# Mutations in a minibinder against an archaeal AbrB/MazE/SpoVT family protein

Target, an archaeal AbrB/MazE/SpoVT family DNA-binding domain-containing protein: MDVEFLARLQAQNRIQIPVEIRQRFKLKPKEFLEVEVKSLERYDTETFYAKLKPDGRITIPWEIVQVLEIKPGNLLRVRLRAEEE

Starting design, a 93-residue helical minibinder: MSPAEALAEIARLQRRYVRAGDMREGIRQLERDSEPLHSLPKAELLALIAEGLDRVHAEESAKARSGEDMQRLERGLDQVLAVIMREWARANQ

Backbone model:
């Protein structure tokens, strides 16, 4: 899997993965995703691993939020990769 | 390092750093403390982290007394995952 979408940063530094992406790639809770986030304001990119939550969200680590200087409401470009079997 | 020893160490790190008061200082200490995990294959490390997360989440959620405590716990565990895997990736590039 390698897919890209736009998302707004939500409260508690979470982003929602669109339901159509979760259905298309059959993403399940507790799966680990490799996530690339790009701040559209600063044009900086950071990569991290995240666990998919039951509500279809992932959390951006605090250190990445600081480096990218993003806050709730900011629009982000998100790229997801998952290890294929 | 045996799988049992690795799980115990991962769980220890998760417990120690889930509520790091100074995020930057705690992150730097976790980076140093995670070094013994760098010799593990990626798939094994992720599987052990998942097992440790379930265990530590259950233990720490029993101590939580509010929704805010639960949110801090969840963020802390997500942070520990991110730091361990970042350092693992640096050591194995």
């Amino acid at each position: 899997m390698d897919v890209e979408f736009l998302a707004r940063l939500q409260a508690q530094n979470r982003i929602q993965i669109p339901v159509e992406i979760r259905q298309r790639f059959k993403l399940k809770p507790k799966e680990f995703l490799e996530v690339e986030v790009k701040s559209l304001e600063r044009y900086d990119t950071e990569t991290f691993y995240a666990k998919l939550k039951p509500d279809g969200r992932i959390t951006i680590p605090w250190e990445i939020v600081q480096v990218l200087e993003i806050k709730p409401g900011n629009l982000l470009r998100v790229r997801l990769r998952a290890e294929e079997e | 390092m045996s799988p049992a020893e690795a799980l115990a160490e991962i769980a220890r790190l998760q417990r120690r750093y889930v509520r790091a008061g100074d995020m930057r200082e705690g992150i730097r200490q976790l980076e140093r403390d995670s070094e013994p995990l760098h010799s593990l294959p990626k798939a094994e490390l992720l599987a052990l982290i998942a097992e440790g997360l379930d265990r530590v989440h259950a233990e720490e959620s029993a101590k939580a007394r509010s929704g805010e405590d639960m949110q801090r716990l969840e963020r802390g565990l997500d942070q520990v995952l991110a730091v361990i895997m970042r350092e693992w990736a640096r050591a194995n590039q």

Binder helices 3 and 4 cover a hydrophobic patch formed by the target's strand residues Phe32, Tyr49 and Ala50, and helix 4 also meets its loop residue Pro61. Around this patch, target Lys53, Glu63 and Glu83 form salt bridges with the binder.

All structures and outcomes here are computed, so each change in binding is a prediction rather than a measurement. Each variant is made from the current lead and compared with it. Residues belong to the binder unless assigned to the target.

## Helix 4, from Gln79 toward the C terminus

Ala82→His reduces predicted binding. Alanine rests against target Pro61, whereas the histidine variant cannot be placed reliably on the target. The imidazole ring may be too large for a space that suits a methyl group.

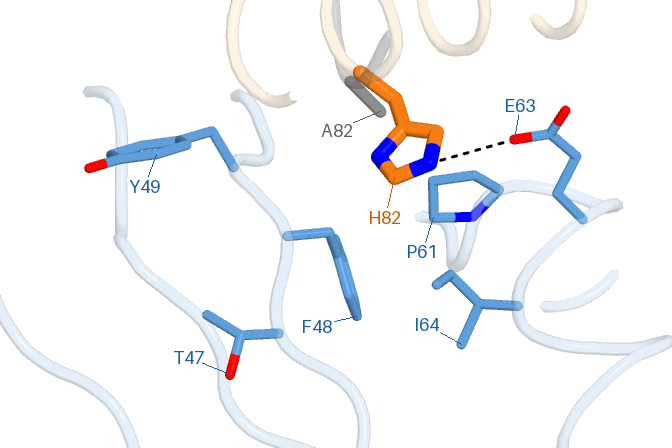
Ala82→His near target Tyr49, Pro61 and Glu63, with the old side chain gray, the new one orange and target residues blue. These views use one predicted model apiece and draw its polar contacts as dashes; the text goes by what most predictions agree on, which may be fewer bonds.

Gln79→Ile together with Ala82→His also comes out behind in the prediction. Gln79 hydrogen-bonds to target Glu63 and the backbone of target Trp62, which an isoleucine side chain cannot do. No dependable complex emerges, but that is also true of His82 alone, so the effect of Ile79 is unresolved.

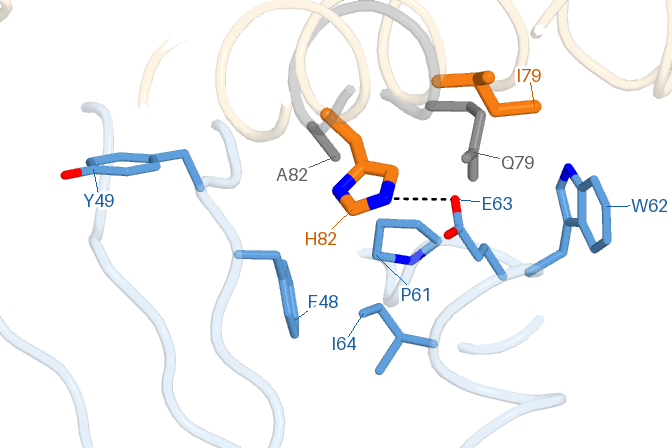
Gln79→Ile and Ala82→His beside target Pro61, Trp62 and Glu63.

Arg86→Ala gives a poorer predicted binder. It removes the salt bridge to target Glu63 and leaves the binding mode uncertain, suggesting that this charge pair helps position helix 4.

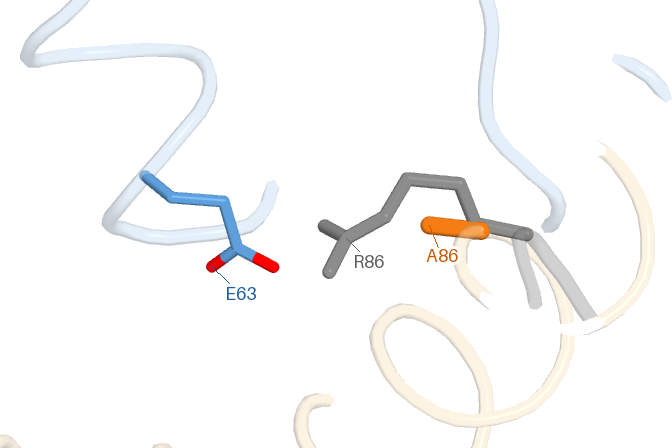
Arg86→Ala opposite target Glu63.

With Ala89→Lys, the modelled interface improves. Alanine has no consistent partner, while the longer, positive lysine reaches target Glu34. The new salt bridge appears to outweigh the loss of packing between Leu81 and target Tyr49, and this variant becomes the current lead.

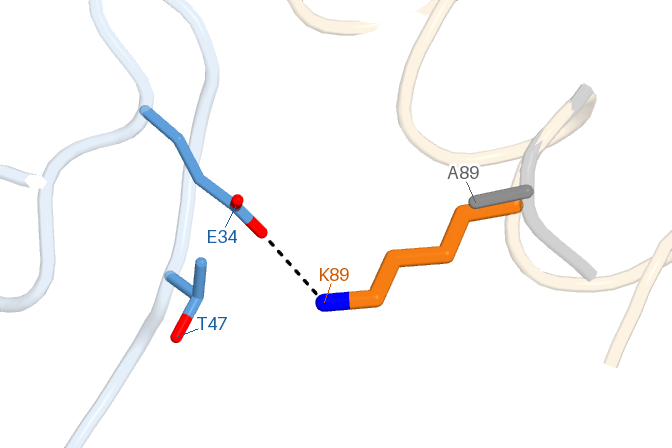
Ala89→Lys with target Glu34 and Thr47.

## Around target Phe32 and Tyr49

Combining Ala50→Asp with Ala82→Ser reduces predicted binding. Both positions keep their packing, Asp50 adds a salt bridge to target Lys51, and Ser82 adds a hydrogen bond to target Glu63. Asp22 also replaces Met23 against target Trp62. Partly burying polar groups may cost more than the new bonds return, though neither mutation can be blamed individually.

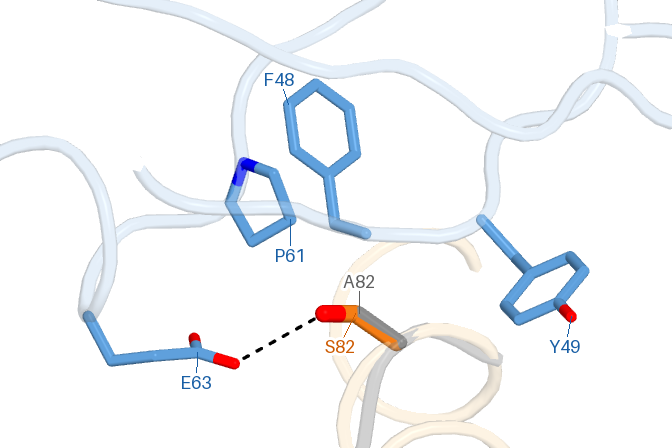
Ala82→Ser near target Tyr49, Pro61 and Glu63.

The Leu53→Phe variant is less likely to bind, by the model. Leucine touches target Phe32, but phenylalanine lies against target Lys51, whose charge it cannot balance. Elsewhere the changes are mixed: Ile49 gains target Phe32, Leu81 regains target Tyr49, and Met23 loses target Trp62. The contacts give no clear cause.

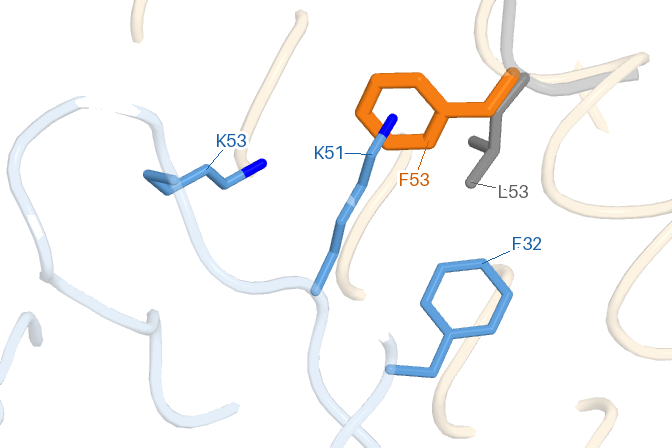
Leu53→Phe beside target Phe32, Lys51 and Lys53.

With Met85→Tyr, the modelled interface deteriorates sharply. Flexible methionine fits against target Tyr49, whereas the variant has no well-defined placement. A rigid, bulkier ring probably cannot adapt to the same space.

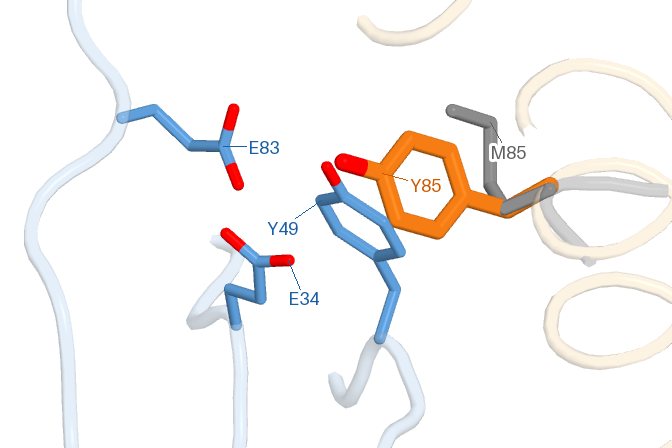
Met85→Tyr overlaid on the earlier design's pose, with target Glu34, Tyr49 and Glu83.

## The charged rim and target Pro61

Asp54→Ile greatly reduces predicted binding. In the current lead, Asp54 pairs with target Lys30. Isoleucine offers that lysine only hydrocarbon, which may explain why the model no longer settles on a complex.

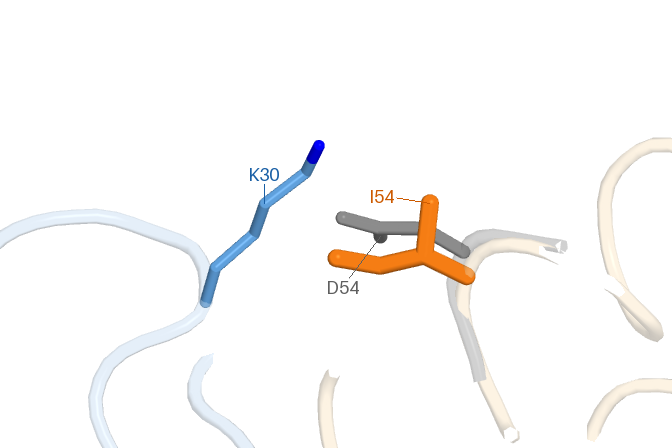
Asp54→Ile superimposed on the earlier design's pose, next to target Lys30.

Asp78→Arg comes out far behind in the prediction. Aspartate forms a salt bridge with target Lys53 and both touches and hydrogen-bonds to target Thr59. The variant docks unreliably, plausibly because a large positive side chain now faces the lysine.

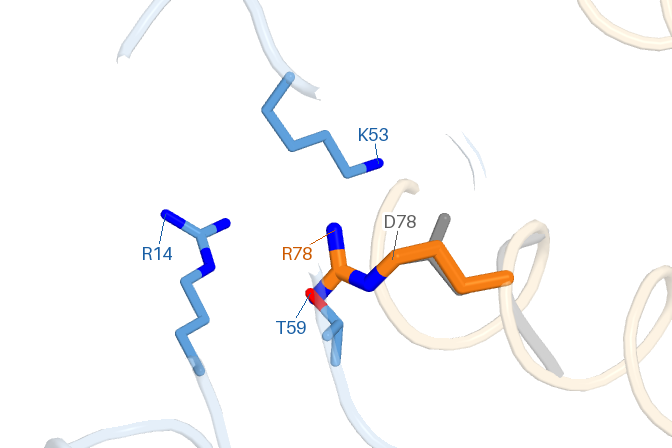
Asp78→Arg laid onto the earlier design's pose, with target Arg14, Lys53 and Thr59.

Ala82→Ile yields a much poorer predicted binder. As with histidine, alanine's contact with target Pro61 gives way to an uncertain binding mode. Because isoleucine is nonpolar, size is the likelier shared problem.

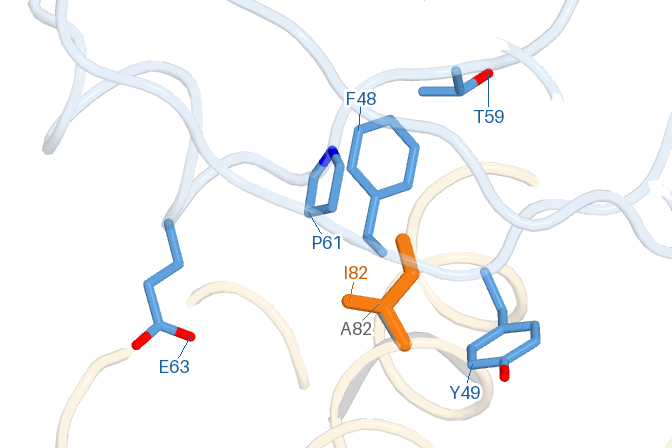
Ala82→Ile among target Tyr49, Thr59, Pro61 and Glu63.

## Helix 3, between target Glu83 and Lys51

When Lys42→Val accompanies Leu46→Tyr, predicted binding falls steeply. In the current lead, Lys42 forms a salt bridge with target Glu83, and Leu46 sits against target Phe32 and Glu83. The variant has no trustworthy placement, and the lost charge, the added bulk or both could be responsible.

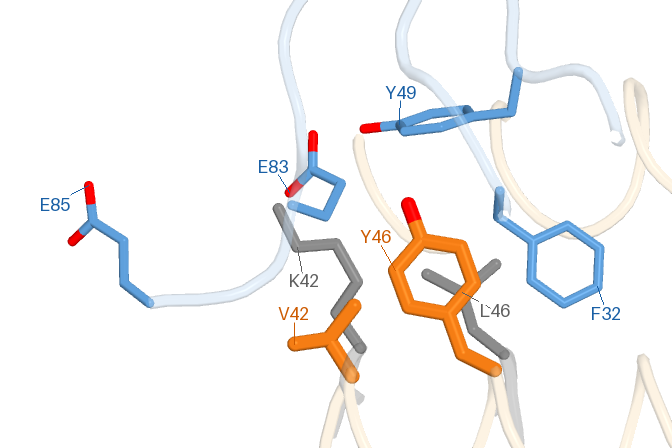
Lys42→Val and Leu46→Tyr near target Phe32, Tyr49 and Glu83.

Leu46→Lys with Leu53→Asp comes out ahead in the prediction and becomes the current lead. Lys46 stays against target Phe32 and forms a salt bridge with target Glu83, while Asp53 trades packing on target Phe32 for a salt bridge with target Lys51. Ile49, Gln79 and Leu81 gain packing on target Phe32, Pro61 and Tyr49, respectively. This variant alone cannot show which mutation helps.

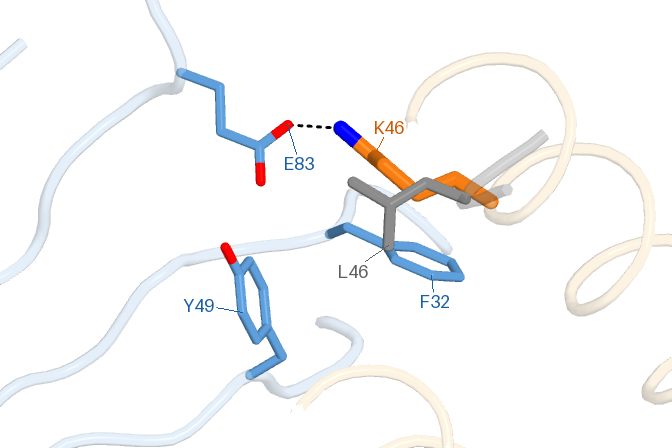
Leu46→Lys with target Phe32, Tyr49 and Glu83.

The reversion Lys46→Leu improves predicted binding further and is carried forward. Leucine lies against target Tyr49 and Glu83, giving up lysine's salt bridge and its contact with target Phe32. Arg24 also loses target Trp62, and Asp78 loses target Thr59. Leucine may simply suit the aromatic surroundings better. The current lead now differs from the Ala89→Lys design only by Asp53, which points to that mutation as the source of the preceding gain.

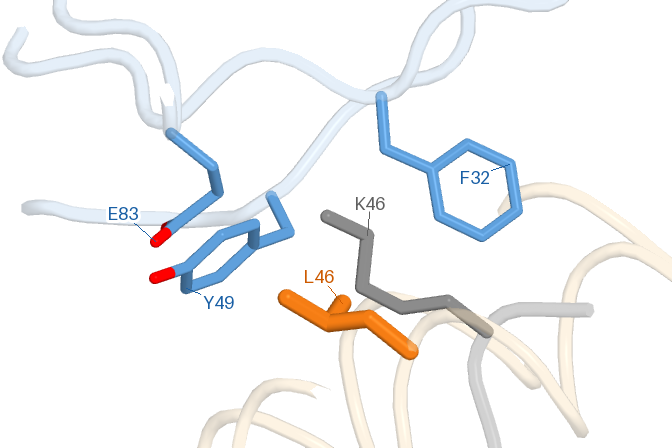
Lys46→Leu with target Phe32, Tyr49 and Glu83.

## Helices 1 and 2 and the first half of helix 4

Ile27→Val leaves predicted binding essentially unchanged and is not kept. Either side chain only grazes target Glu63, so the missing methyl group seems to matter little.

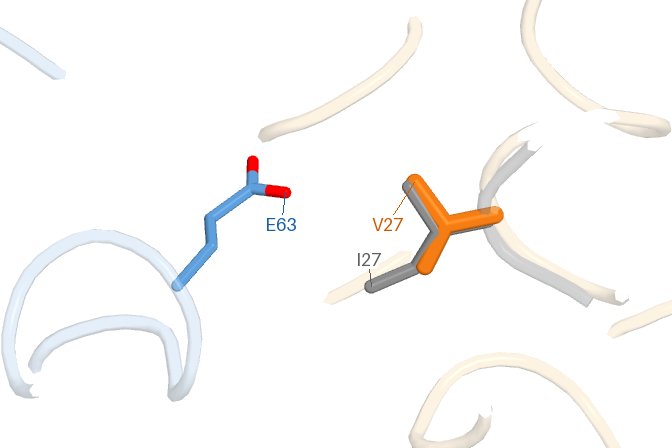
Ile27→Val near target Glu63.

The Asp78→Glu variant is far less likely to bind, by the model. Glutamate keeps the salt bridge with target Lys53 and adds a hydrogen bond to target Thr59, while Leu46 loses contact with target Glu83. These contacts do not explain so large a drop, although the longer side chain might shift the binder's seating.

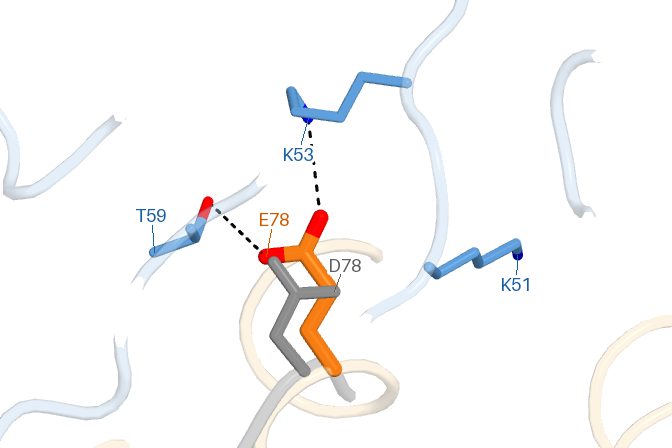
Asp78→Glu beside target Lys51, Lys53 and Thr59.

Val18→Ile with Glu68→Ala comes out about level in the prediction, and the current lead stands. Neither position engages the target consistently, before or after. Arg24 gains packing on target Trp62 and Gln79 a hydrogen bond to its backbone, without evident benefit.

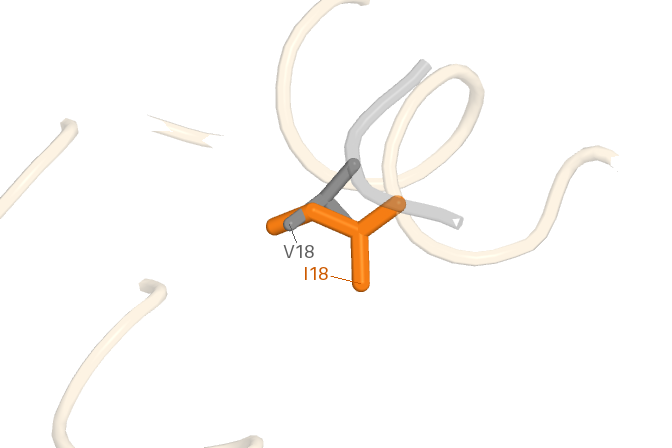
Val18→Ile, with no target residue near enough to be drawn.

## Helices 3 and 4 over the target's strands

With Asp53→Glu, the modelled interface deteriorates. Aspartate both packs against target Lys51 and pairs with its charge, whereas glutamate keeps only the salt bridge. Arg24 and Gln79 regain their contacts with target Trp62, but the shorter acid's closer fit appears to matter more.

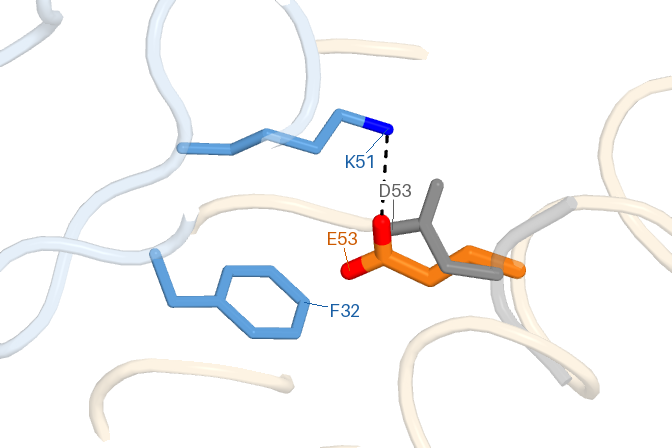
Asp53→Glu next to target Phe32 and Lys51.

Leu46→Tyr combined with Met85→Arg makes a poorer predicted binder. Tyr46 packs against target Phe32 instead of Tyr49 and adds a hydrogen bond to its contact with target Glu83. Arg85 stays on target Tyr49 and forms a salt bridge with the same glutamate. Lys42 moves its hydrogen bond from target Tyr49 to the backbone of target Glu84, Ile49 loses target Phe32, and Ile27 and Gln71 gain packing on target Glu63 and Gln12, respectively. The additions may not repay disturbance of the aromatic patch, but the two mutations are not separated.

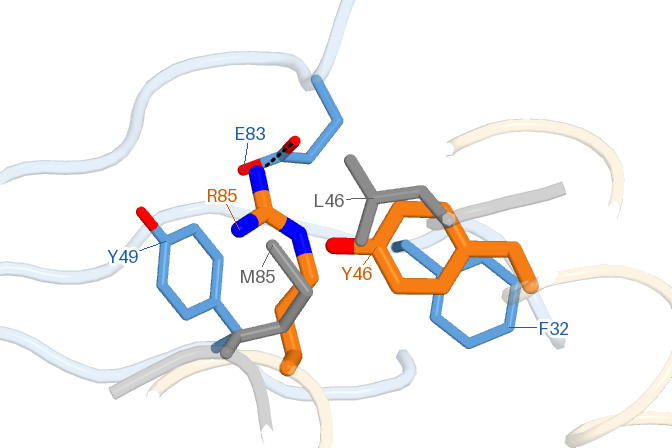
Leu46→Tyr and Met85→Arg around target Phe32, Tyr49 and Glu83.

## The whole interface

The best design carries Leu53→Asp and Ala89→Lys. It is a far better predicted binder than the starting design, and its interface is modelled with confidence.

Final design: MSPAEALAEIARLQRRYVRAGDMREGIRQLERDSEPLHSLPKAELLALIAEGDDRVHAEESAKARSGEDMQRLERGLDQVLAVIMREWKRANQ

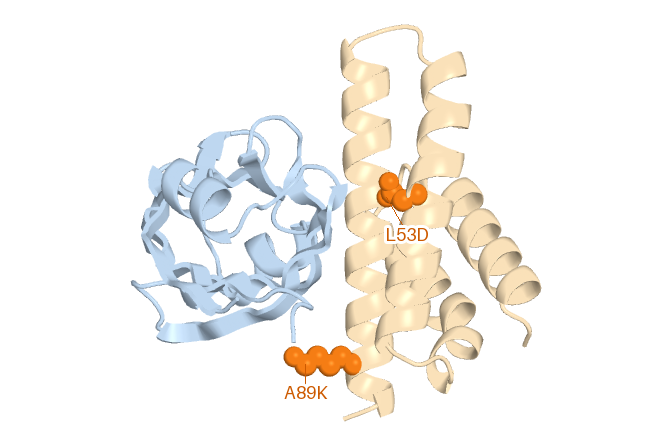
The final complex, with the target pale blue, the binder pale orange and side chains that differ from the start as orange spheres.

The predictions favor a nonpolar center, with Leu46, Ile49, Ala50, Leu81 and Met85 covering target Phe32 and Tyr49, and a small alanine at position 82 against target Pro61. To one side, Met23 rests on target Trp62 and Gln79 hydrogen-bonds to target Glu63.

Around this center, they favor complementary charges. Asp53 and Asp54 face target Lys51 and Lys30, Glu74 and Asp78 face target Lys53, and Lys42 and Arg86 face target Glu83 and Glu63. Lysine is also favored at position 89, although its salt bridge to target Glu34 is not among the final design's steady contacts. At positions 53 and 78, aspartate is preferred to glutamate.

The predictions argue against bulk at position 82, an aromatic ring at 53 or 85, and removing or reversing the charges at 54, 78 and 86. The mutations tried at 18, 27 and 68 make little difference, and extra polar bonds within the nonpolar center bring no clear predicted advantage.